# Exploring mutations in a minibinder for an archaeal Aha1-like protein

The target is an Activator of Hsp90 ATPase homologue 1/2-like C-terminal domain-containing protein from Archaea.

Target sequence: MKTIKQKVDFNCNCNDLYNYLINPRKLSKIIGGKVTNTQKVGGKFSAYDGYIFGEIIELDPGKKIVLKWACQDFPDKQFSTVNIIFKGKTPKTCEIDFTHDDVPDELFEDLSLGWNEFYWDPIKDYLQDLMWK

Starting binder sequence: QLLFDGELTERERRAVVRQLLAQYGGDFRKNYRAYRRGRPIPDETLETLDRQAAPIVREVLAEREARERQ

This is the structural model for those sequences.
Amino acid sequence: MKTIKQKVDFNCNCNDLYNYLINPRKLSKIIGGKVTNTQKVGGKFSAYDGYIFGEIIELDPGKKIVLKWACQDFPDKQFSTVNIIFKGKTPKTCEIDFTHDDVPDELFEDLSLGWNEFYWDPIKDYLQDLMWK
Amino acid sequence: QLLFDGELTERERRAVVRQLLAQYGGDFRKNYRAYRRGRPIPDETLETLDRQAAPIVREVLAEREARERQ
């Protein structure tokens, strides 16, 4: 088991970033794959047409998201933990402290790259598009 | 060796991939992930990826050209 740790900066306030990650309509538009999310502690979420799935453990609007997280490449019935802490750097920017614990060793590199490729970079692109308005 | 390798910026490539994910779902995701990881891919799979991507790549390039004219 390994832990992915990433710090990522975004050109939006933390409340907006939180909503981009939790609102299934917004996230689906940003990342392209189908997203579901009940937006309630104890509820379920999915992304990329069910490739990613899990349960919401904690929500603190604009500050924290904790997920019980898996993908279809995980060993059967095995889950990991995703922790996202939002830190406001300025009124218009937000940094996340991202931690993904209990990652299967064989998936560590793939998932580390995947977070950037399929989540962070698409969000940054979306924010750039907003700046052109 | 997809058609859009080398023609698009990284951001343009992500826009194409986003639209392909929205249109084709998990089938595209599996094939594209294998391609991105450098795994052996049958020729017919590469042809499918290129066929799926072609009209979207043309739209992205047309949008680039329109912006550059303005």

All structures and binding effects here are predictions from modelled interfaces, not measurements.

## R18K, R37N

Q: Binder R18 rests against target I31, and binder R37 forms salt bridges with target D110 and E117. How would these mutations change predicted engagement?

A: They weaken it, so the starting binder remains the working design. The mutant has no reliable pose, leaving the cause unclear.

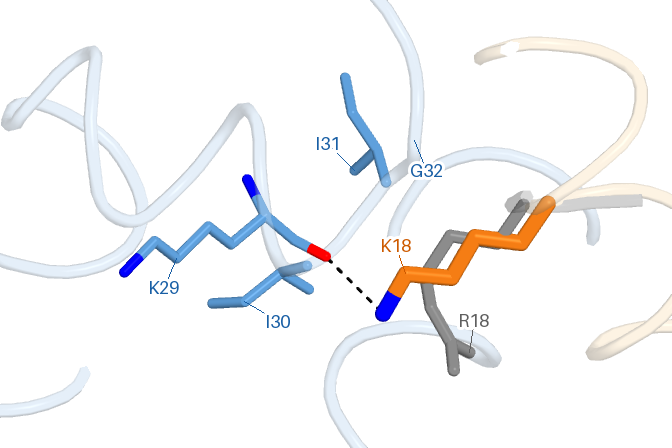
R18K near target I30, I31 and G32, with the old side chain gray, the new one orange and target residues blue. Only one of the repeated predictions is pictured each time, with dashes for its possible hydrogen bonds; the text counts only contacts that most of the models share.

## R29Y, D50E

Q: Binder R29 lies against target Y51, while binder D50 makes no steady contact. Is this mutant a stronger predicted binder?

A: Yes, far stronger, and it becomes the working design. Y29 nestles among target Y48, Y51, I52 and F118, while binder K30 gains target Y51 and binder Y32 gains target F118. E50 stays off the interface, so an aromatic ring suiting this hydrophobic patch is the likelier explanation, though neither mutation is tested alone.

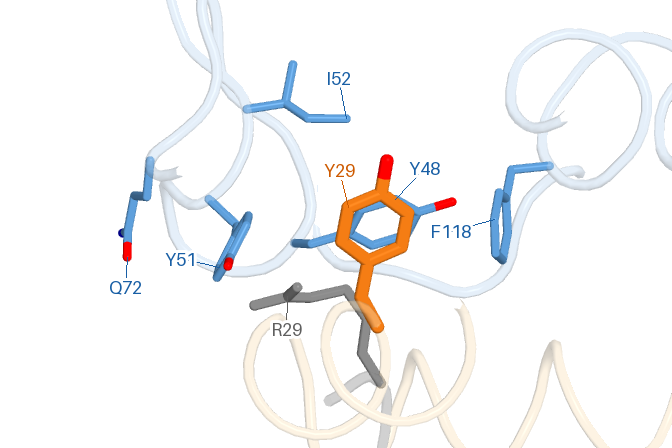
R29Y beside target Y48, Y51, I52 and F118.

## R18N, Y32I

Q: Binder R18 leans on target I31 and G32, and binder Y32 on target F118. Do these mutations favour or disfavour predicted binding?

A: They strongly disfavour it and are dropped. N18 hydrogen-bonds to the backbone of target I30 but leaves I31, and binder I32 and L21 both lose target F118. Reduced packing may outweigh the new bond.

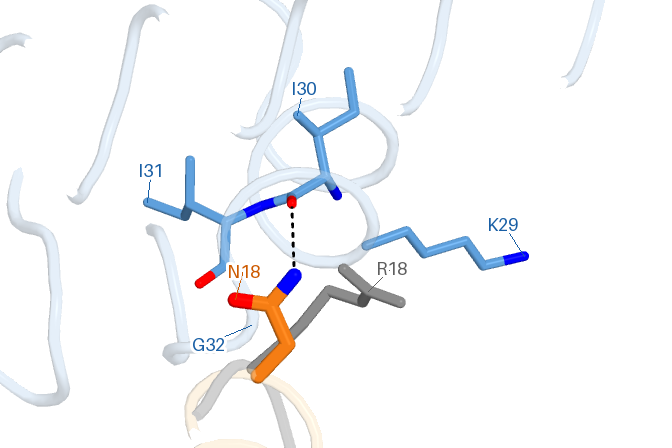
R18N near target I30, I31 and G32.

## R14S, R18G, R36H

Q: Binder R14 touches target D121 and pairs with D125, binder R18 covers target I31 and G32, and binder R36 pairs with target E117. What happens to binding?

A: It likely falls sharply, so the working design stays. No dependable pose emerges, but stripping long, positive side chains from beside an acidic surface plausibly hurts.

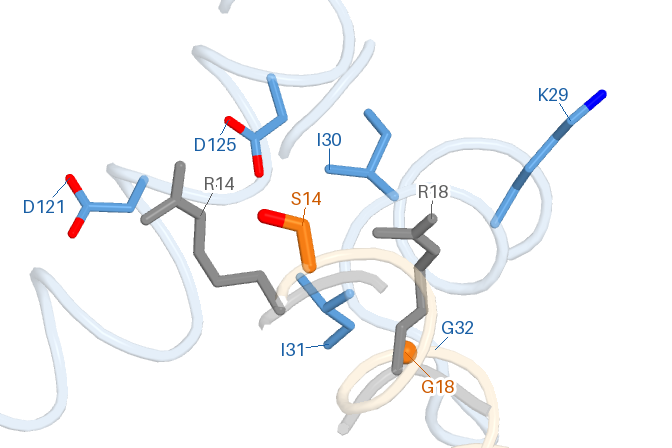
R14S and R18G, overlaid on the earlier pose, near target I31, G32, D121 and D125.

## L21Y, K30Q, R37Q

Q: Binder L21 contacts target G32, Y48 and F118, and binder K30 contacts target Y51. Binder R37 grips target D110, L113 and E117. How would modelled engagement change?

A: It weakens greatly, and the mutant is set aside. Its placement is uncertain; tyrosine may be too bulky for the leucine's space.

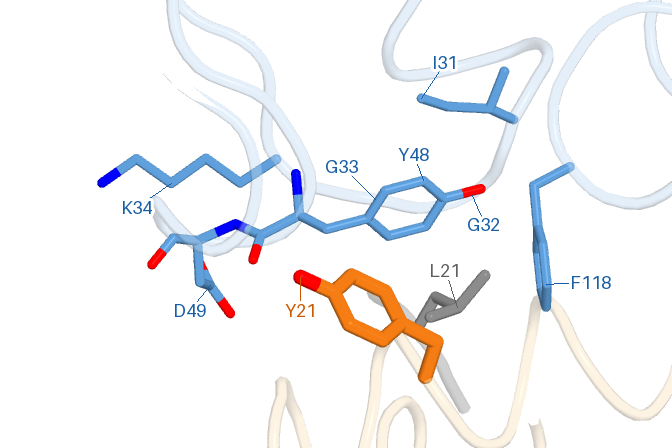
L21Y near target G32, Y48 and F118.

## L21Y, K30P, Y32W

Q: Binder L21 sits against target G32, Y48 and F118, binder K30 against target Y51, and binder Y32 against target F118. Is this mutant predicted to bind more strongly?

A: No, much more weakly, and it is discarded without a convincing pose. Larger rings could crowd the interface, and proline could disrupt helix 3.

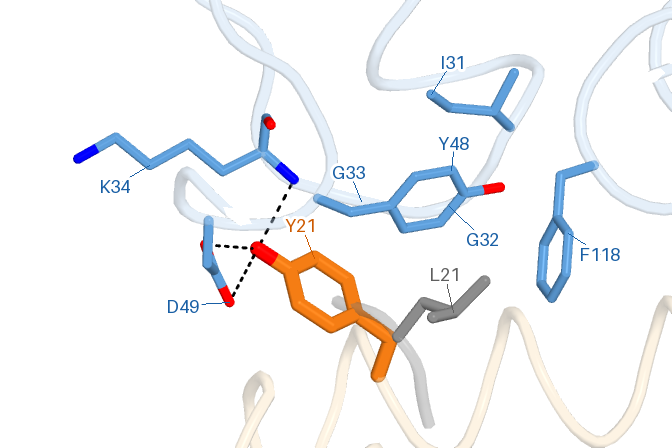
L21Y with target G32, Y48 and F118 alongside.

## R11Q, R36Q, R39Q

Q: Binder R11 hydrogen-bonds to target D125 and Q128 and pairs with D129. Binder R36 and R39 form salt bridges with target E117 and D110, respectively. Do glutamines favour predicted binding?

A: They disfavour it and are not kept. Q11 merely touches target D125, Q36 hydrogen-bonds to target E117, and Q39 disengages. Neutral amides probably cannot replace the charge pairing.

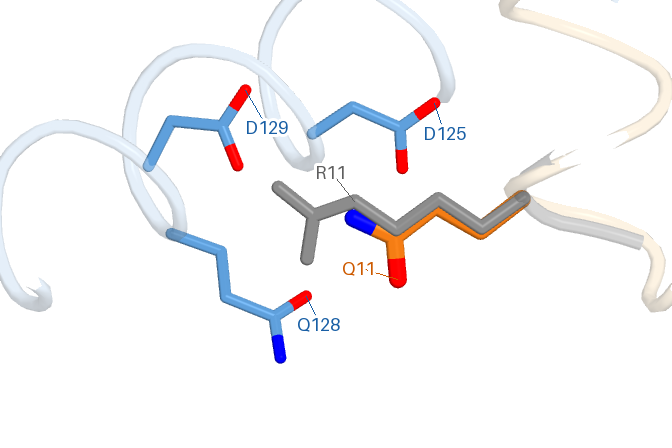
R11Q near target D125, Q128 and D129.

## Y32F, R33E, R37E

Q: Binder Y32 and R33 touch target F118. R33 also pairs with target D73 and D110, and binder R37 with target D110 and E117. What happens to binding?

A: It likely goes down, so the working design stands. The pose shifts, F32 only grazes target E117, and both new glutamates approach target D110, suggesting charge repulsion.

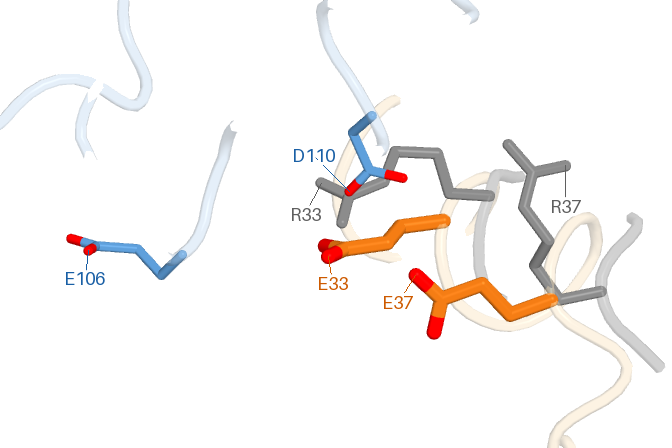
R33E and R37E near target E106 and D110, with the old binder overlaid on the new pose.

## Y29P, R37A

Q: Binder Y29 fills the patch of target Y48, Y51, I52 and F118, while binder R37 holds target D110, L113 and E117. How would predicted engagement change?

A: It weakens drastically, and the pair is rejected. No pose is trustworthy, but proline removes the aromatic ring and may distort helix 3, so alanine need not be responsible.

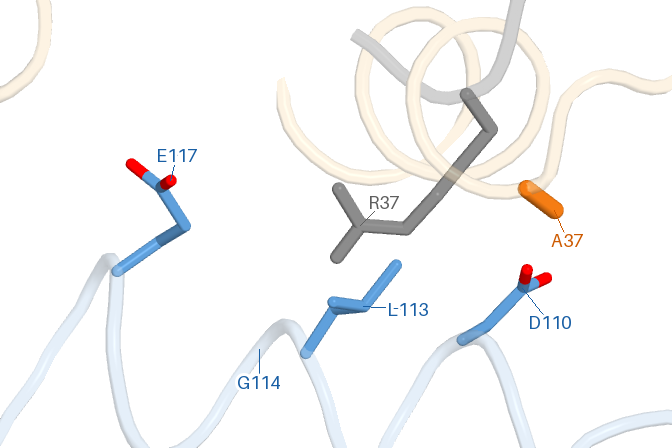
R37A near target D110, L113 and E117.

## R11Y, A22L, Y29A

Q: Binder R11 engages target D125, Q128 and D129, binder A22 skims target G32 and G33, and binder Y29 occupies the aromatic patch. Is this mutant a stronger predicted binder?

A: No, far weaker, and it is dropped. Its pose is unresolved, though losing both a charged contact and the ring could explain the decline.

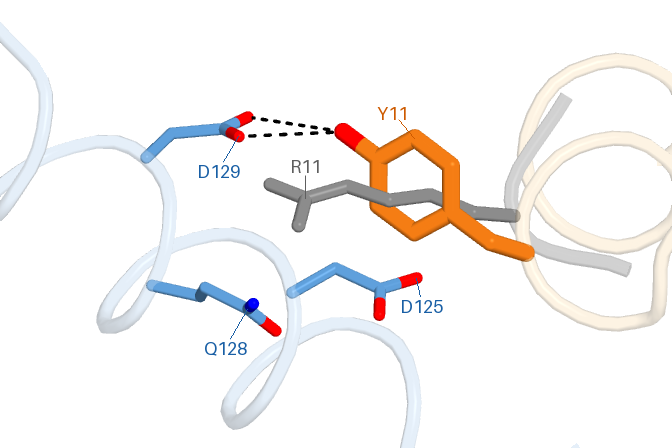
R11Y near target D125, Q128 and D129.

## R14Y, V17Y, R37K

Q: Binder R14 meets target D121 and D125, binder V17 brushes target F118, and binder R37 pairs with target D110 and E117. Do these mutations favour modelled binding?

A: They heavily disfavour it and are left behind. The mutant cannot be placed reliably; the tyrosines may crowd helix 2 against the target while costing a salt bridge.

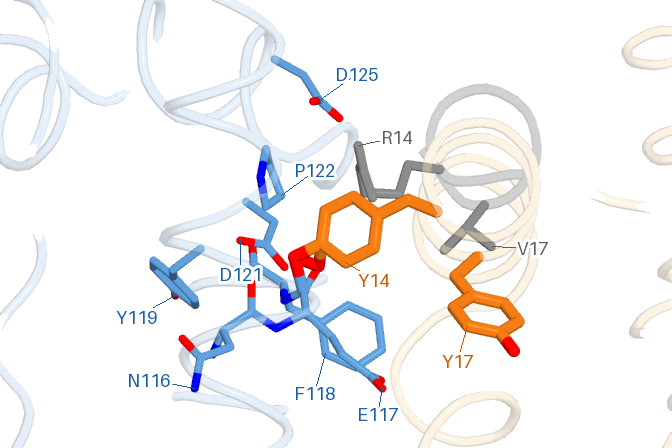
R14Y and V17Y near target F118, D121 and D125.

## A22T, Y32L, R39N

Q: Binder A22 grazes target G32 and G33, binder Y32 rests on target F118, and binder loop residue R39 pairs with target D110. What happens to binding?

A: It likely drops, so the working design stays. T22 and L32 keep similar contacts, but N39 lets go, and binder R37 trades target E117 for D73. Weaker charge pairing may contribute.

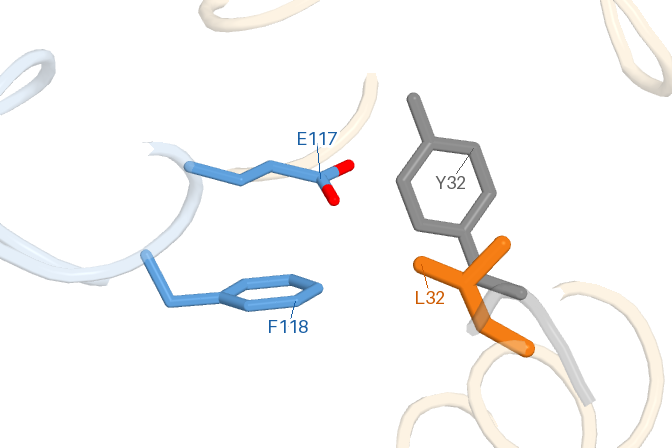
Y32L beside target E117 and F118.

## Y29V, R37E, R64Y

Q: Binder Y29 touches target Y48, Y51, I52 and F118, binder R37 pairs with target D110 and E117, and binder R64 has no steady partner. How would predicted engagement change?

A: It weakens greatly, and the mutant is discarded. V29 loses target Y51 and I52, and E37 brings negative charge beside target D110. Y64 reaches target W132, apparently without compensating.

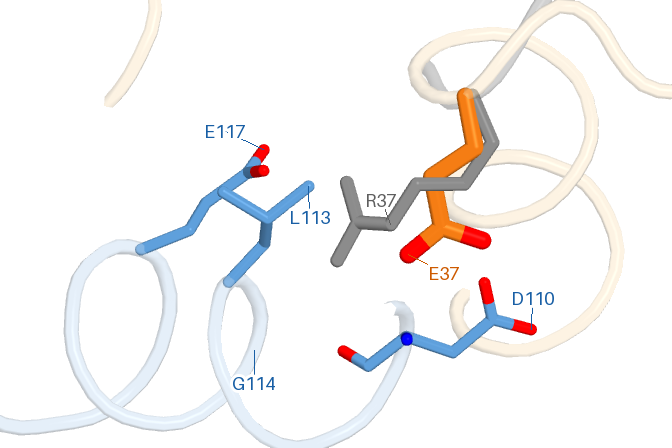
R37E near target D110, L113 and E117.

## F4L, E10D, R37A

Q: Binder F4 and E10 lack steady target contacts, whereas binder R37 engages target D110, L113 and E117. Is this mutant a stronger predicted binder?

A: Yes, and it becomes the working design. L4 and D10 stay off the interface, and A37 touches target D110. Binder R13 now pairs with target E117, and binder R33 settles against target D110 and L111. Other arginines may cover for R37, though no single mutation can be credited.

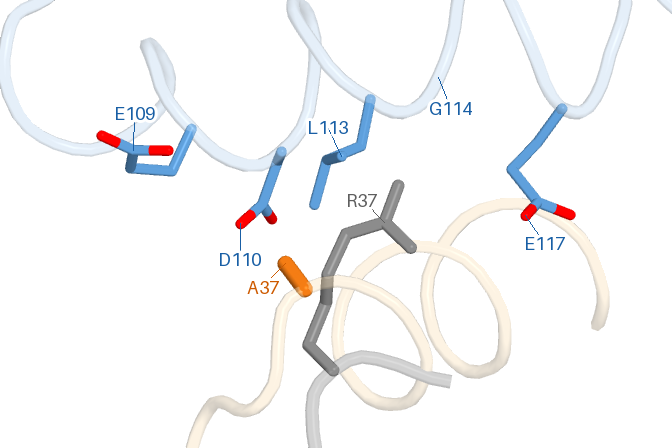
R37A near target D110, L113 and E117.

## R11K, Y32I

Q: Binder R11 hydrogen-bonds to target D125 and Q128 and pairs with D129, while binder Y32 contacts target F118. Do these mutations favour predicted binding?

A: They strongly disfavour it and are not retained. K11 keeps the salt bridge but loses the hydrogen bonds, and I32 still touches target F118. Arginine's branched head and tyrosine's broad ring may fit better.

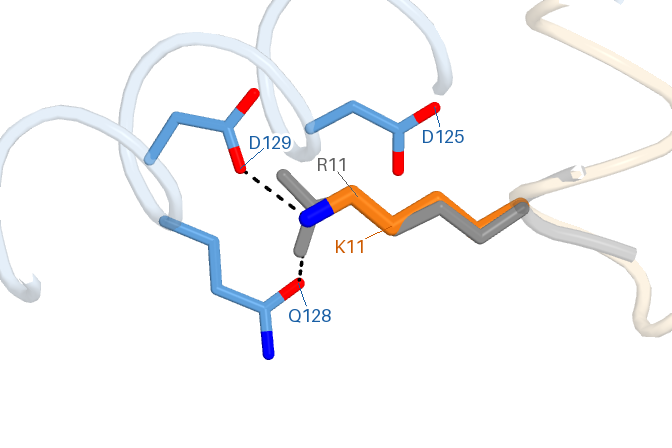
R11K near target D125, Q128 and D129.

## E7L, L46A, E65A

Q: Binder E7, L46 and E65 have no steady target contacts. What happens to binding?

A: It likely stays about the same, so the working design is unchanged. The new residues also remain off the interface, and added contacts elsewhere bring no clear benefit.

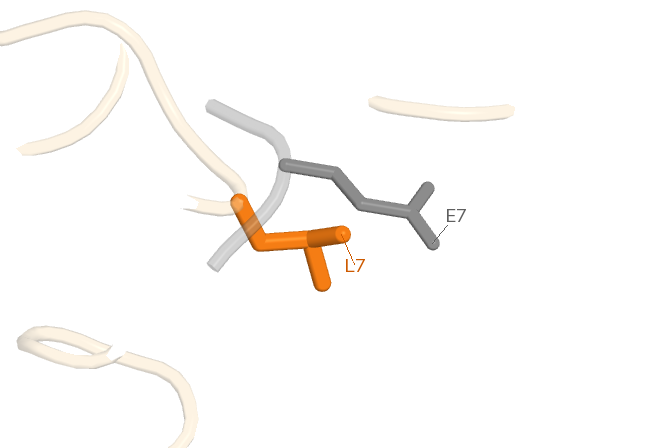
E7L, with no target residue close enough to draw.

## L3R, E47A, I56L

Q: Binder L3, E47 and I56 have no steady target contacts. How would predicted engagement change?

A: It strengthens, and this mutant becomes the working design. No new side chain holds the target. Binder R39 gains a hydrogen bond to the backbone of target E106, while binder R33 loses its salt bridge to target D110. These contacts do not clearly explain the gain.

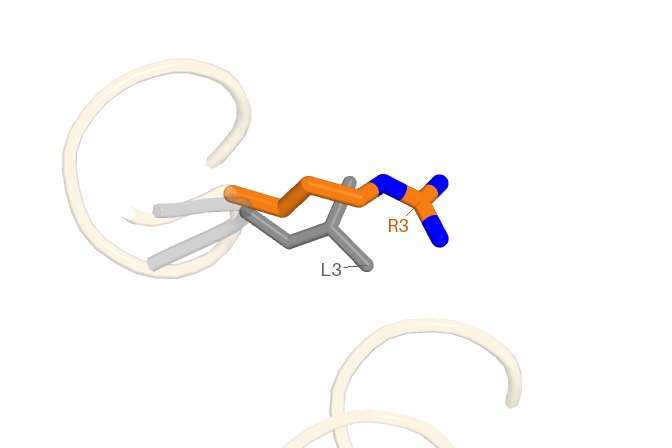
L3R, with no target residue close enough to draw.

## What the predictions favour

The best design carries L3R, F4L, E10D, R29Y, R37A, E47A, D50E and I56L. It is predicted to bind far better than the starting binder, with a confidently modelled interface.

Final binder sequence: QLRLDGELTDRERRAVVRQLLAQYGGDFYKNYRAYRAGRPIPDETLATLERQAAPLVREVLAEREARERQ

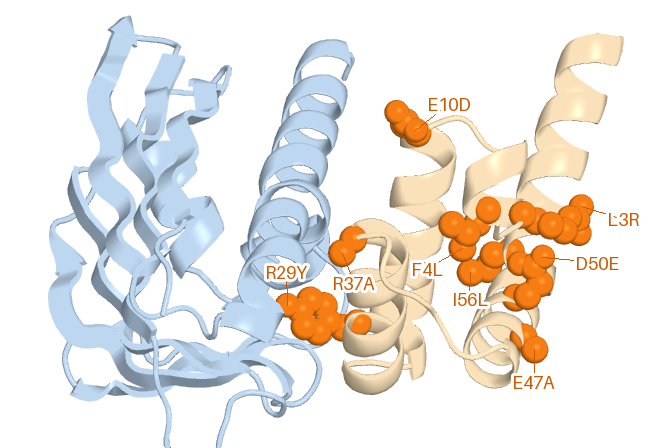
The final complex, with the target pale blue, the binder pale orange and mutated side chains as orange spheres.

The predictions favour a hydrophobic centre: tyrosine at binder position 29 against target Y48, Y51, I52 and F118, flanked by binder L21 and Y32. Binder R18 adds long-chain packing against target I31 and G32.

Around that centre, they favour arginines facing the target's acids: binder R11 and R14 at target D125, with R11 also reaching D129; binder R13 and R36 at target E117; binder R33 at target D73; and binder R39 at target D110. Alanine can suffice at binder position 37.

Because mutations come in groups, individual roles remain inferences. The predictions argue against acidic residues near target D110, prolines in helix 3, a bulky ring at binder position 21, smaller side chains at 18 or 29, and replacing R11 or Y32.